# Editing a minibinder against MraZ

The target is the transcriptional regulator MraZ from Alphaproteobacteria.

Target sequence: MAERGNYFGNGLQLVDDKGRVAIPATLRATLERNCNAEPGSKIARQFIISAHSRAPCILAYDFDQGEARVREAEARAAALSEDRAVDADNMIRDAAMGADYYQYDSSGRFILSGFPRFHANIGKHALFVGAGKEIEIWDPATLLSYDGASPRLVSLCKFLLAEKGIAL

Starting binder: SSEEEQEELEVEAQILQWEIRFRENKAYLARLLIRRLQQRLAREGPDPGIEAELREVQEFLQQVLQELRYLRARYEETRARM

Co-folded model of the target and the binder:
């Protein structure tokens, strides 16, 4: 019904002692829009989380983007040469076994735990960043020490920590 | 109320459809991976590492198929009450 939106915006969120964390409002609105269900309904609160295959972060996205990722994994695996068969198999494995179906409650919170939280080293804070087709979720300290992090993302992380008075 | 109950059943049915589709995608990819591992065994001959991986993916597929049977039964039950 509503046109598909891109994930923009960011927020530094507190993760409570049970792993509950709020999705920043702008990003949550895009998840809801891309869900293709009545706004505010329980159906509109469904989404997917996966561990990033290369970076120490979590990806979050709507069901339709999940469908696109399945097709992309198949296509990229088919394009890899035979001498890269292990890489192709790993892409398929990650797409099949690395993602799970999640829901957030009426307050916009979900429980971040298990393997995705372990993979991303999420402590007491989670930085949410819109990345166009998906949301990235980072632990601030992990992001700042990650060699692959873009300078702009590092700068954003430092800015938000300082703005909230958080020392890591 | 009966109207409120029907709305709840419709929501449940829609969520079940999404959960089913999500697992159908997992099953599809698992079958693809199984085929690729079997092809590697055919080309390279017996290999304990590939054979172990094949067993692991086959077990994953069976788990997903079991989940699908459960979810589909719940979906049909929900539809029957609507």
């Amino acid at each position: 019904m509503a046109e598909r939106g891109n994930y923009f915006g960011n927020g530094l969120q507190l993760v409570d002692d049970k792993g509950r964390v709020a999705i920043p409002a702008t990003l949550r609105a895009t998840l809801e829009r891309n869900c293709n269900a009545e706004p505010g309904s329980k159906i509109a609160r469904q989404f997917i989380i996966s561990a990033h295959s290369r970076a120490p972060c979590i990806l979050a996205y709507d069901f339709d983007q999940g469908e696109a990722r399945v097709r992309e994994a198949e296509a990229r695996a088919a394009a890899l040469s035979e001498d890269r068969a292990v890489d192709a198999d790993n892409m398929i494995r990650d797409a099949a076994m690395g993602a799970d179906y999640y829901q957030y409650d009426s307050s916009g919170r979900f429980i971040l735990s298990g393997f995705p939280r372990f993979h991303a080293n999420i402590g007491k804070h989670a930085l949410f960043v819109g990345a166009g087709k998906e949301i990235e979720i980072w632990d601030p300290a992990t992001l700042l020490s990650y060699d692959g992090a873009s300078p702009r993302l590092v700068s954003l992380c430092k800015f938000l920590l300082a703005e909230k008075g958080i020392a890591l | 109320s009966s109207e409120e109950e029907q709305e709840e059943l419709e929501v449940e049915a829609q969520i079940l459809q999404w959960e089913i589709r999500f697992r159908e995608n997992k099953a599809y990819l698992a079958r693809l991976l199984i085929r690729r591992l079997q092809q590697r065994l055919a080309r390279e001959g017996p290999d304990p590492g590939i054979e172990a991986e094949l067993r692991e993916v086959q077990e994953f597929l069976q788990q997903v198929l079991q989940e699908l049977r459960y979810l589909r039964a719940r979906y049909e039950e929900t539809r029957a009450r609507m």

Every structure and outcome here is a computed prediction, with no binding measurements involved.

## Candidate 1: L to H at position 33

Histidine at 33 scores far below the parent, the starting binder. Leucine lies against target D89 and R93, while histidine keeps D89 and trades R93 for I92. Its polar ring probably fits these side chains less well than leucine does.

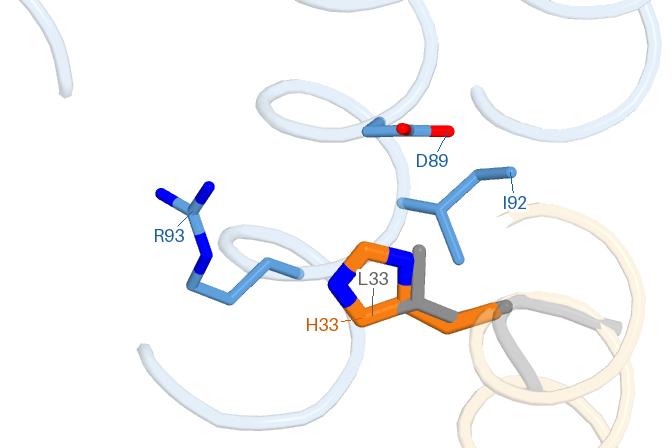
L to H at position 33, with the old side chain gray, the new one orange, and target D89, I92 and R93 blue. Each close-up shows one of several predicted models, with close polar atoms joined by dashes; the discussion ignores those that don't recur across predictions.

## Candidate 2: E to D at position 53, V to Y at position 57, F to Y at position 60

With these edits, the modelled interface deteriorates. On the binder's second helix, Y57 reaches target R93 and M97, and Y60 hydrogen-bonds to the backbone of target A96. However, binder residues 53 and K26 lose their salt bridges to target R93 and D100, respectively, which may outweigh the gains.

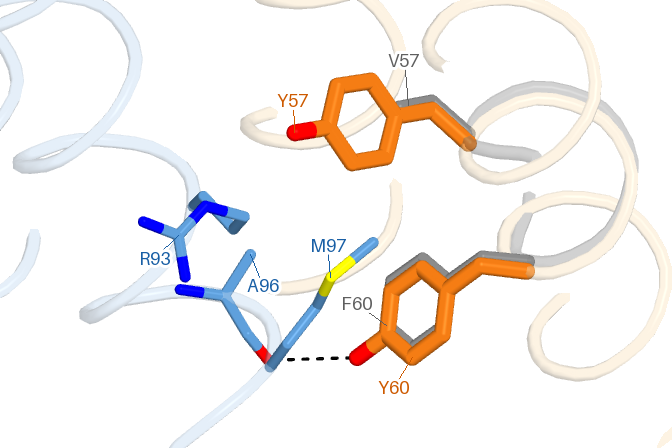
F to Y at position 60 and V to Y at position 57, with target R93, A96 and M97.

## Candidate 3: A to L at position 13, W to R at position 18, N to M at position 25

This candidate scores about level with the parent and is not kept. Binder R18 replaces tryptophan's packing against target C35 and I43 with hydrogen bonds to their backbones. Binder M25 does the reverse, trading a hydrogen bond to target E67 for packing. Position 13 stays off the interface, and binder R43 loses its salt bridge. These changes may cancel out.

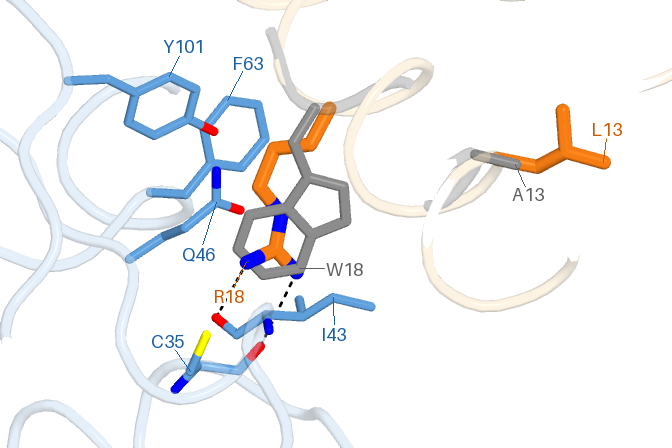
W to R at position 18 and A to L at position 13, with target C35, I43, Q46, F63 and Y101.

## Candidate 4: E to D at position 53

Aspartate at 53, now alone, scores above the parent and is carried forward. Both acids form a salt bridge with target R93, so the contacts do not explain the gain. The result suggests that one or both tyrosines caused the decline in candidate 2.

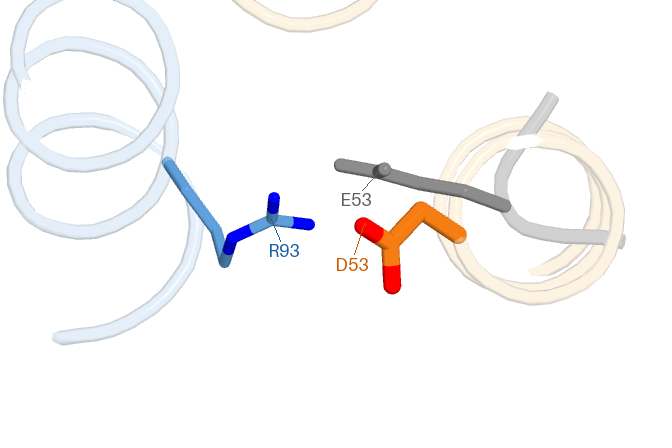
E to D at position 53, with target R93.

## Candidate 5: Y to R at position 28

The modelled interface deteriorates with arginine at 28. Tyrosine both hydrogen-bonds to target E74 and rests against it, whereas arginine offers a salt bridge. Pairing charges apparently does not make up for losing the ring.

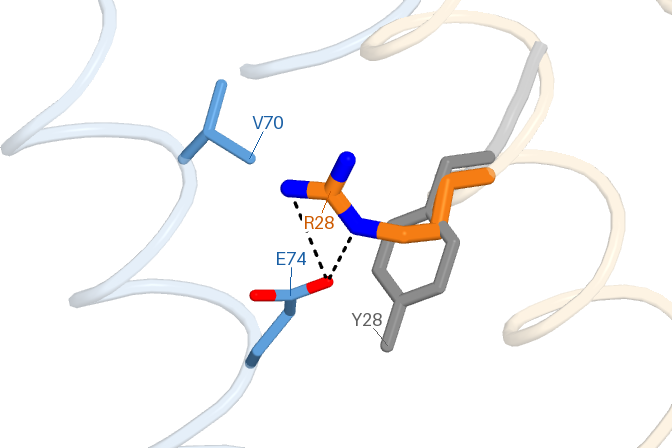
Y to R at position 28, with target V70 and E74.

## Candidate 6: E to K at position 19, F to W at position 22, R to K at position 40

Together these score far below the parent. Binder K19 still touches target Y101, and the larger W22 extends to target F63 and G66, but K40 loses arginine's salt bridge to target D89. That loss or crowding at 22 could be responsible; new polar contacts elsewhere do not compensate.

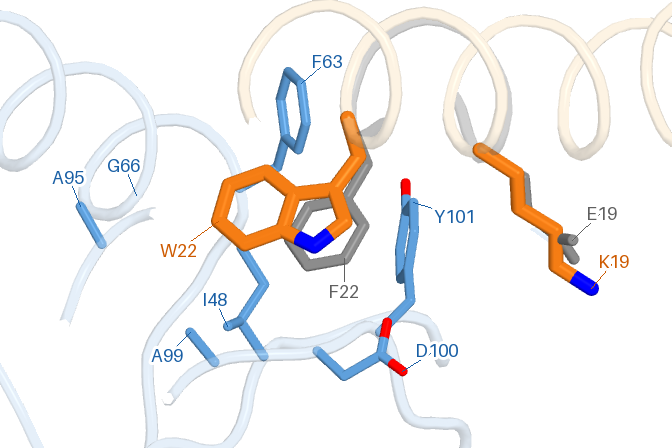
F to W at position 22 and E to K at position 19, with target residues including I48, F63, G66 and Y101.

## Candidate 7: I to M at position 20

Methionine at 20 leaves the modelled interface essentially unchanged, and the parent stays. Neither side chain makes lasting contact with the target, which probably explains the indifference.

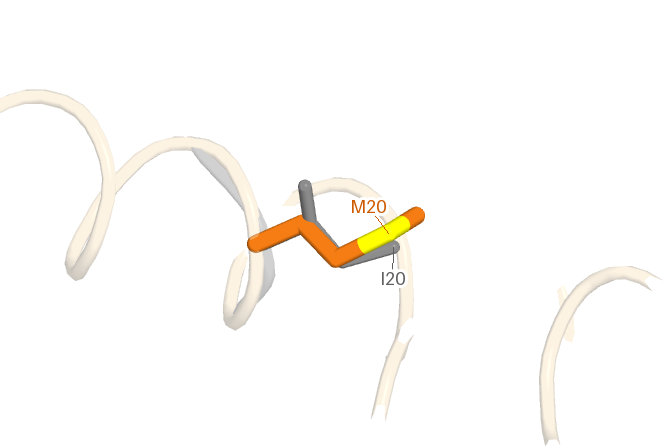
I to M at position 20, with no target residue near enough to draw.

## Candidate 8: L to E at position 33

With glutamate at 33, the modelled interface deteriorates sharply. It keeps leucine's contacts and adds a salt bridge to target R93, but puts negative charge beside target D89. Together with the histidine result, this suggests that the site prefers a nonpolar side chain despite its charged neighbours.

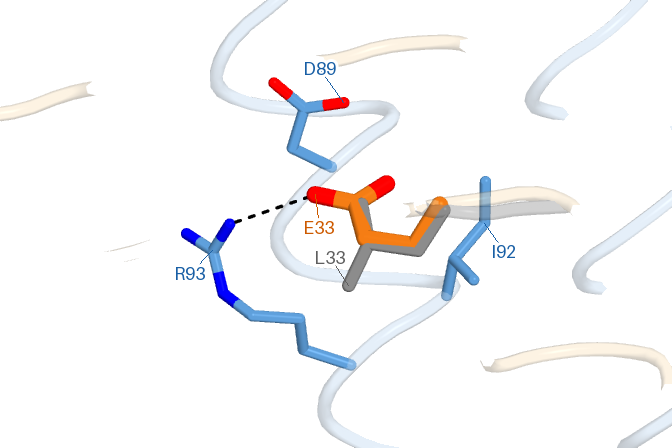
L to E at position 33, with target D89, I92 and R93.

## Candidate 9: W to Q at position 18, E to D at position 56, F to V at position 60

This combination scores below the parent. Binder W18, which in this parent touches target C35, gives way to a glutamine that meets target I43 and F63 and hydrogen-bonds to Y101. The shorter binder D56 and V60 lose target M97 and A96, respectively. Binder V11 and Q14 also leave target I43, so thinner packing is a plausible cause.

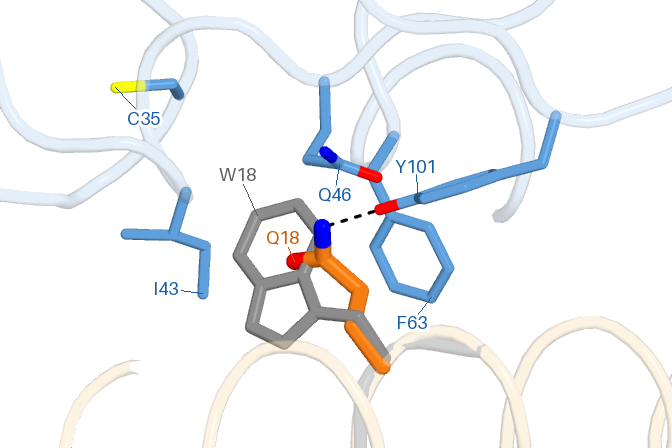
W to Q at position 18, with target C35, I43, Q46, F63 and Y101.

## Candidate 10: W to M at position 18, L to F at position 37, E to R at position 44

The modelled interface improves, and all three edits pass into the new parent. Flexible binder M18 leaves target C35 to settle among Q46, F63 and Y101. Binder F37 leans on target D89, which leucine only grazes. Binder R44 forms a salt bridge with target E82, where glutamate has no stable contact. Each could help, but none is tested alone.

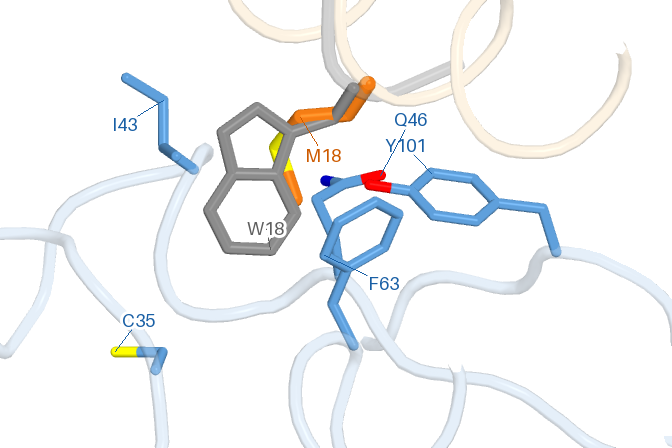
W to M at position 18, with target C35, I43, Q46, F63 and Y101.

## Candidate 11: R to I at position 36

Isoleucine at 36 scores far below the parent. Arginine forms a salt bridge with target D89, hydrogen-bonds to the A85 backbone and lies along I92. Short, uncharged isoleucine only brushes this surface, and binder L33 and F37 also lose target D89. The arginine appears to anchor the region.

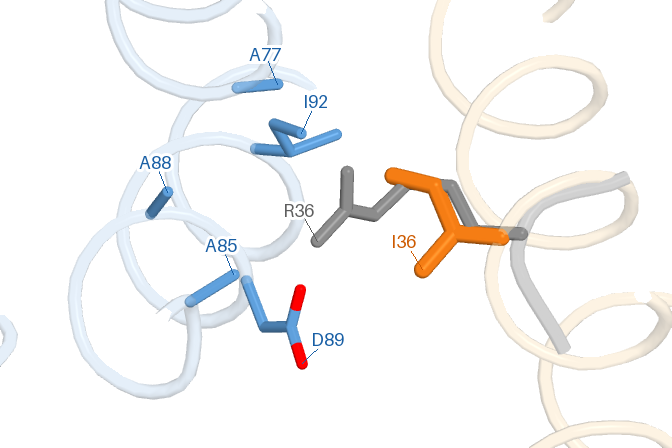
R to I at position 36, with target A77, A85, A88, D89 and I92.

## Candidate 12: M to Q at position 18, L to F at position 32, R to G at position 43

Here the modelled interface deteriorates greatly. Binder Q18 hydrogen-bonds to target Y101 but gives up methionine's packing against Q46, F63 and Y101. Binder F32 loses leucine's contact with target E74, and G43 removes a salt bridge to target E82. Glycine may also destabilize the helix, though the effects cannot be separated.

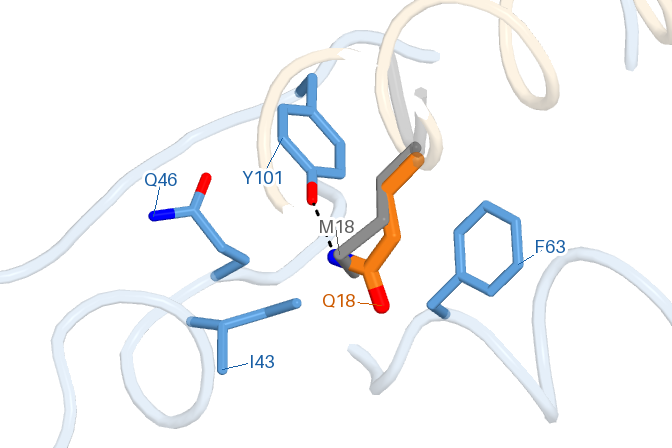
M to Q at position 18, with target I43, Q46, F63 and Y101.

## Candidate 13: K to Q at position 26

Glutamine at 26 scores roughly even with the parent and is not adopted. It keeps lysine's hydrogen bond to the target A99 backbone and adds one to that of A96, but loses the salt bridge to D100. Binder R23 pairs with that aspartate instead, perhaps compensating.

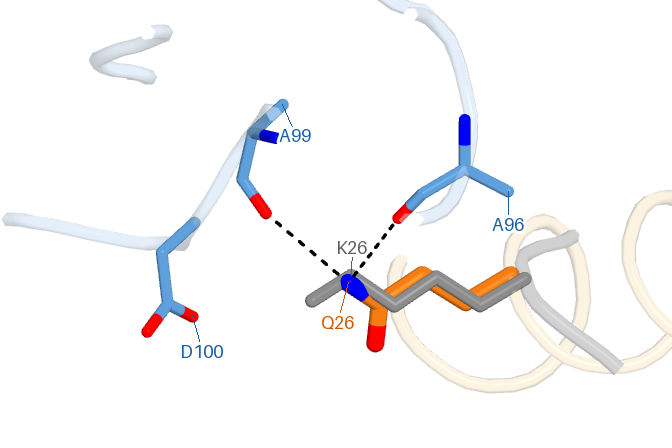
K to Q at position 26, with target A96, A99 and D100.

## Candidate 14: F to Y at position 22, R to L at position 23, L to F at position 33

These edits score far below the parent. Binder Y22 gains a hydrogen bond to the target A99 backbone but loses I48, and binder I15 leaves target K42, I43 and Q46. Binder L23 gives up only a faint contact, and F33 keeps leucine's partners. The bulkier side chains may shift the helix.

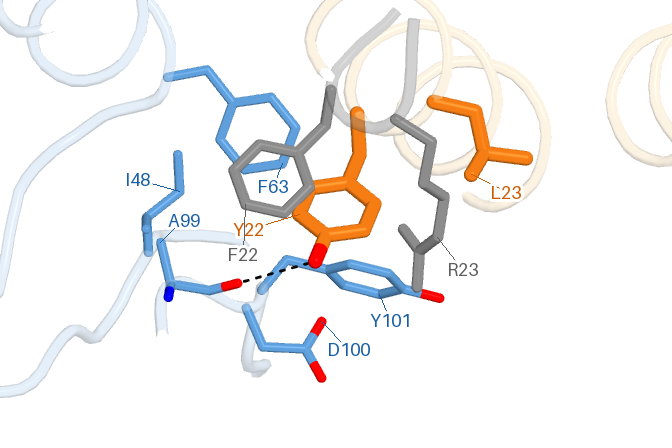
F to Y at position 22 and R to L at position 23, with target I48, F63, A99, D100 and Y101.

## Candidate 15: F to Y at position 22, L to F at position 32, R to E at position 43

The modelled interface deteriorates steeply. This time binder Y22 keeps phenylalanine's partners and adds hydrogen bonds to the target backbone at A99 and D100, while binder F32 retains leucine's contacts. Binder E43, however, turns a salt bridge with target E82 into a meeting of like charges. Repulsion is a likely contributor, though the ring edits may share the blame.

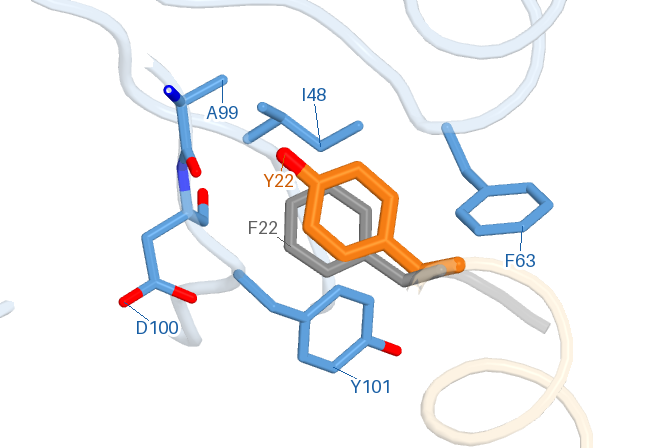
F to Y at position 22, with target I48, F63, A99, D100 and Y101.

## Candidate 16: E to G at position 59

Glycine at 59 scores about the same as the parent, which is retained. Neither residue engages the target, and the binder's second helix seems to tolerate glycine here.

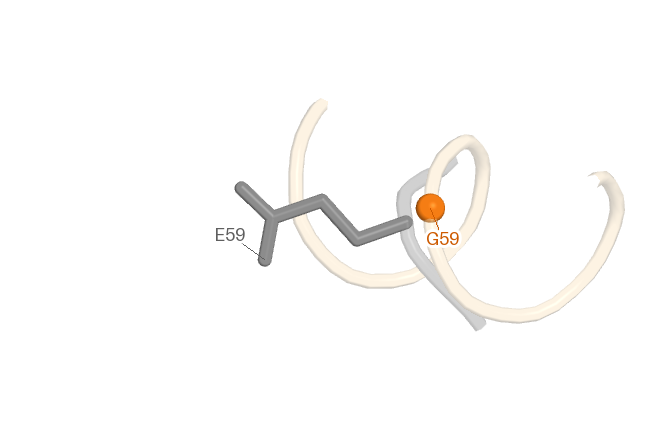
E to G at position 59, with no target residue near enough to draw.

## Candidate 17: Q to V at position 14, F to N at position 22, R to K at position 36

This candidate scores far below the parent. Binder V14 still meets target I43, but small, polar N22 loses phenylalanine's contacts with target I48, A99, D100 and Y101. Binder K36 preserves the salt bridge to target D89 without arginine's hold on A85 and I92. Either loss could account for the drop.

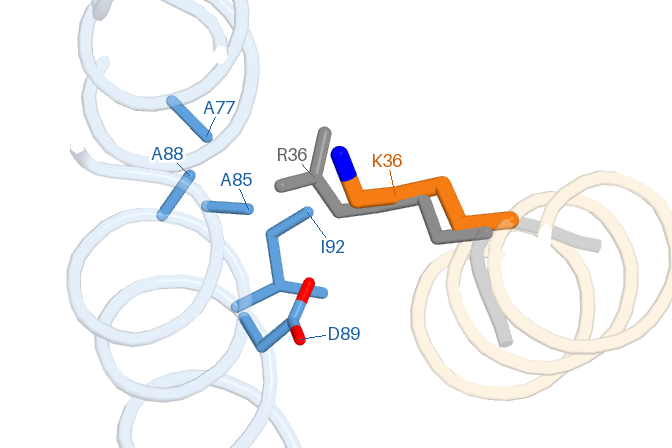
R to K at position 36, with target A77, A85, A88, D89 and I92.

## The final design and what the predictions favor

Candidate 10 is the best overall, scoring far above the starting binder with a confidently predicted interface. It carries W to M at position 18, L to F at position 37, E to R at position 44 and E to D at position 53.

Final sequence: SSEEEQEELEVEAQILQMEIRFRENKAYLARLLIRRFQQRLARRGPDPGIEADLREVQEFLQQVLQELRYLRARYEETRARM

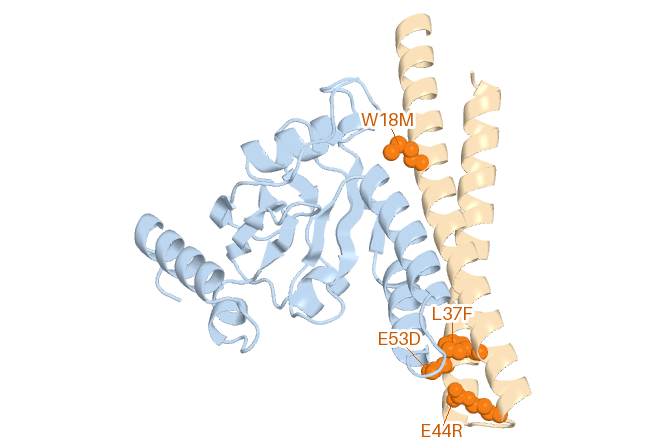
The final complex, with the target pale blue, the binder pale orange and the edited side chains as orange spheres.

The predictions favor a long first helix with a largely nonpolar face. Binder M18 and F22 cover the target patch around I48, F63 and Y101, while binder L29, L32 and L33 gather around target I92. Binder Y28 suits target E74 better than arginine does.

They also favor arginines opposite the target's acids: binder R36 and R40 at target D89, and binder R43 and R44 at target E82. On the second helix, aspartate at 53 is preferred to glutamate opposite target R93, and binder V57 and F60 cover target M97.

The clearest things to avoid, each shown by single edits, are histidine or glutamate at 33, isoleucine at 36 and arginine at 28. Replacing binder F22, R43 or F60 also always accompanies a decline, though only in combination with other edits. Binder positions 20, 26 and 59 tolerate the edits tried. In these models, a new hydrogen bond or salt bridge seldom pays if it costs existing packing.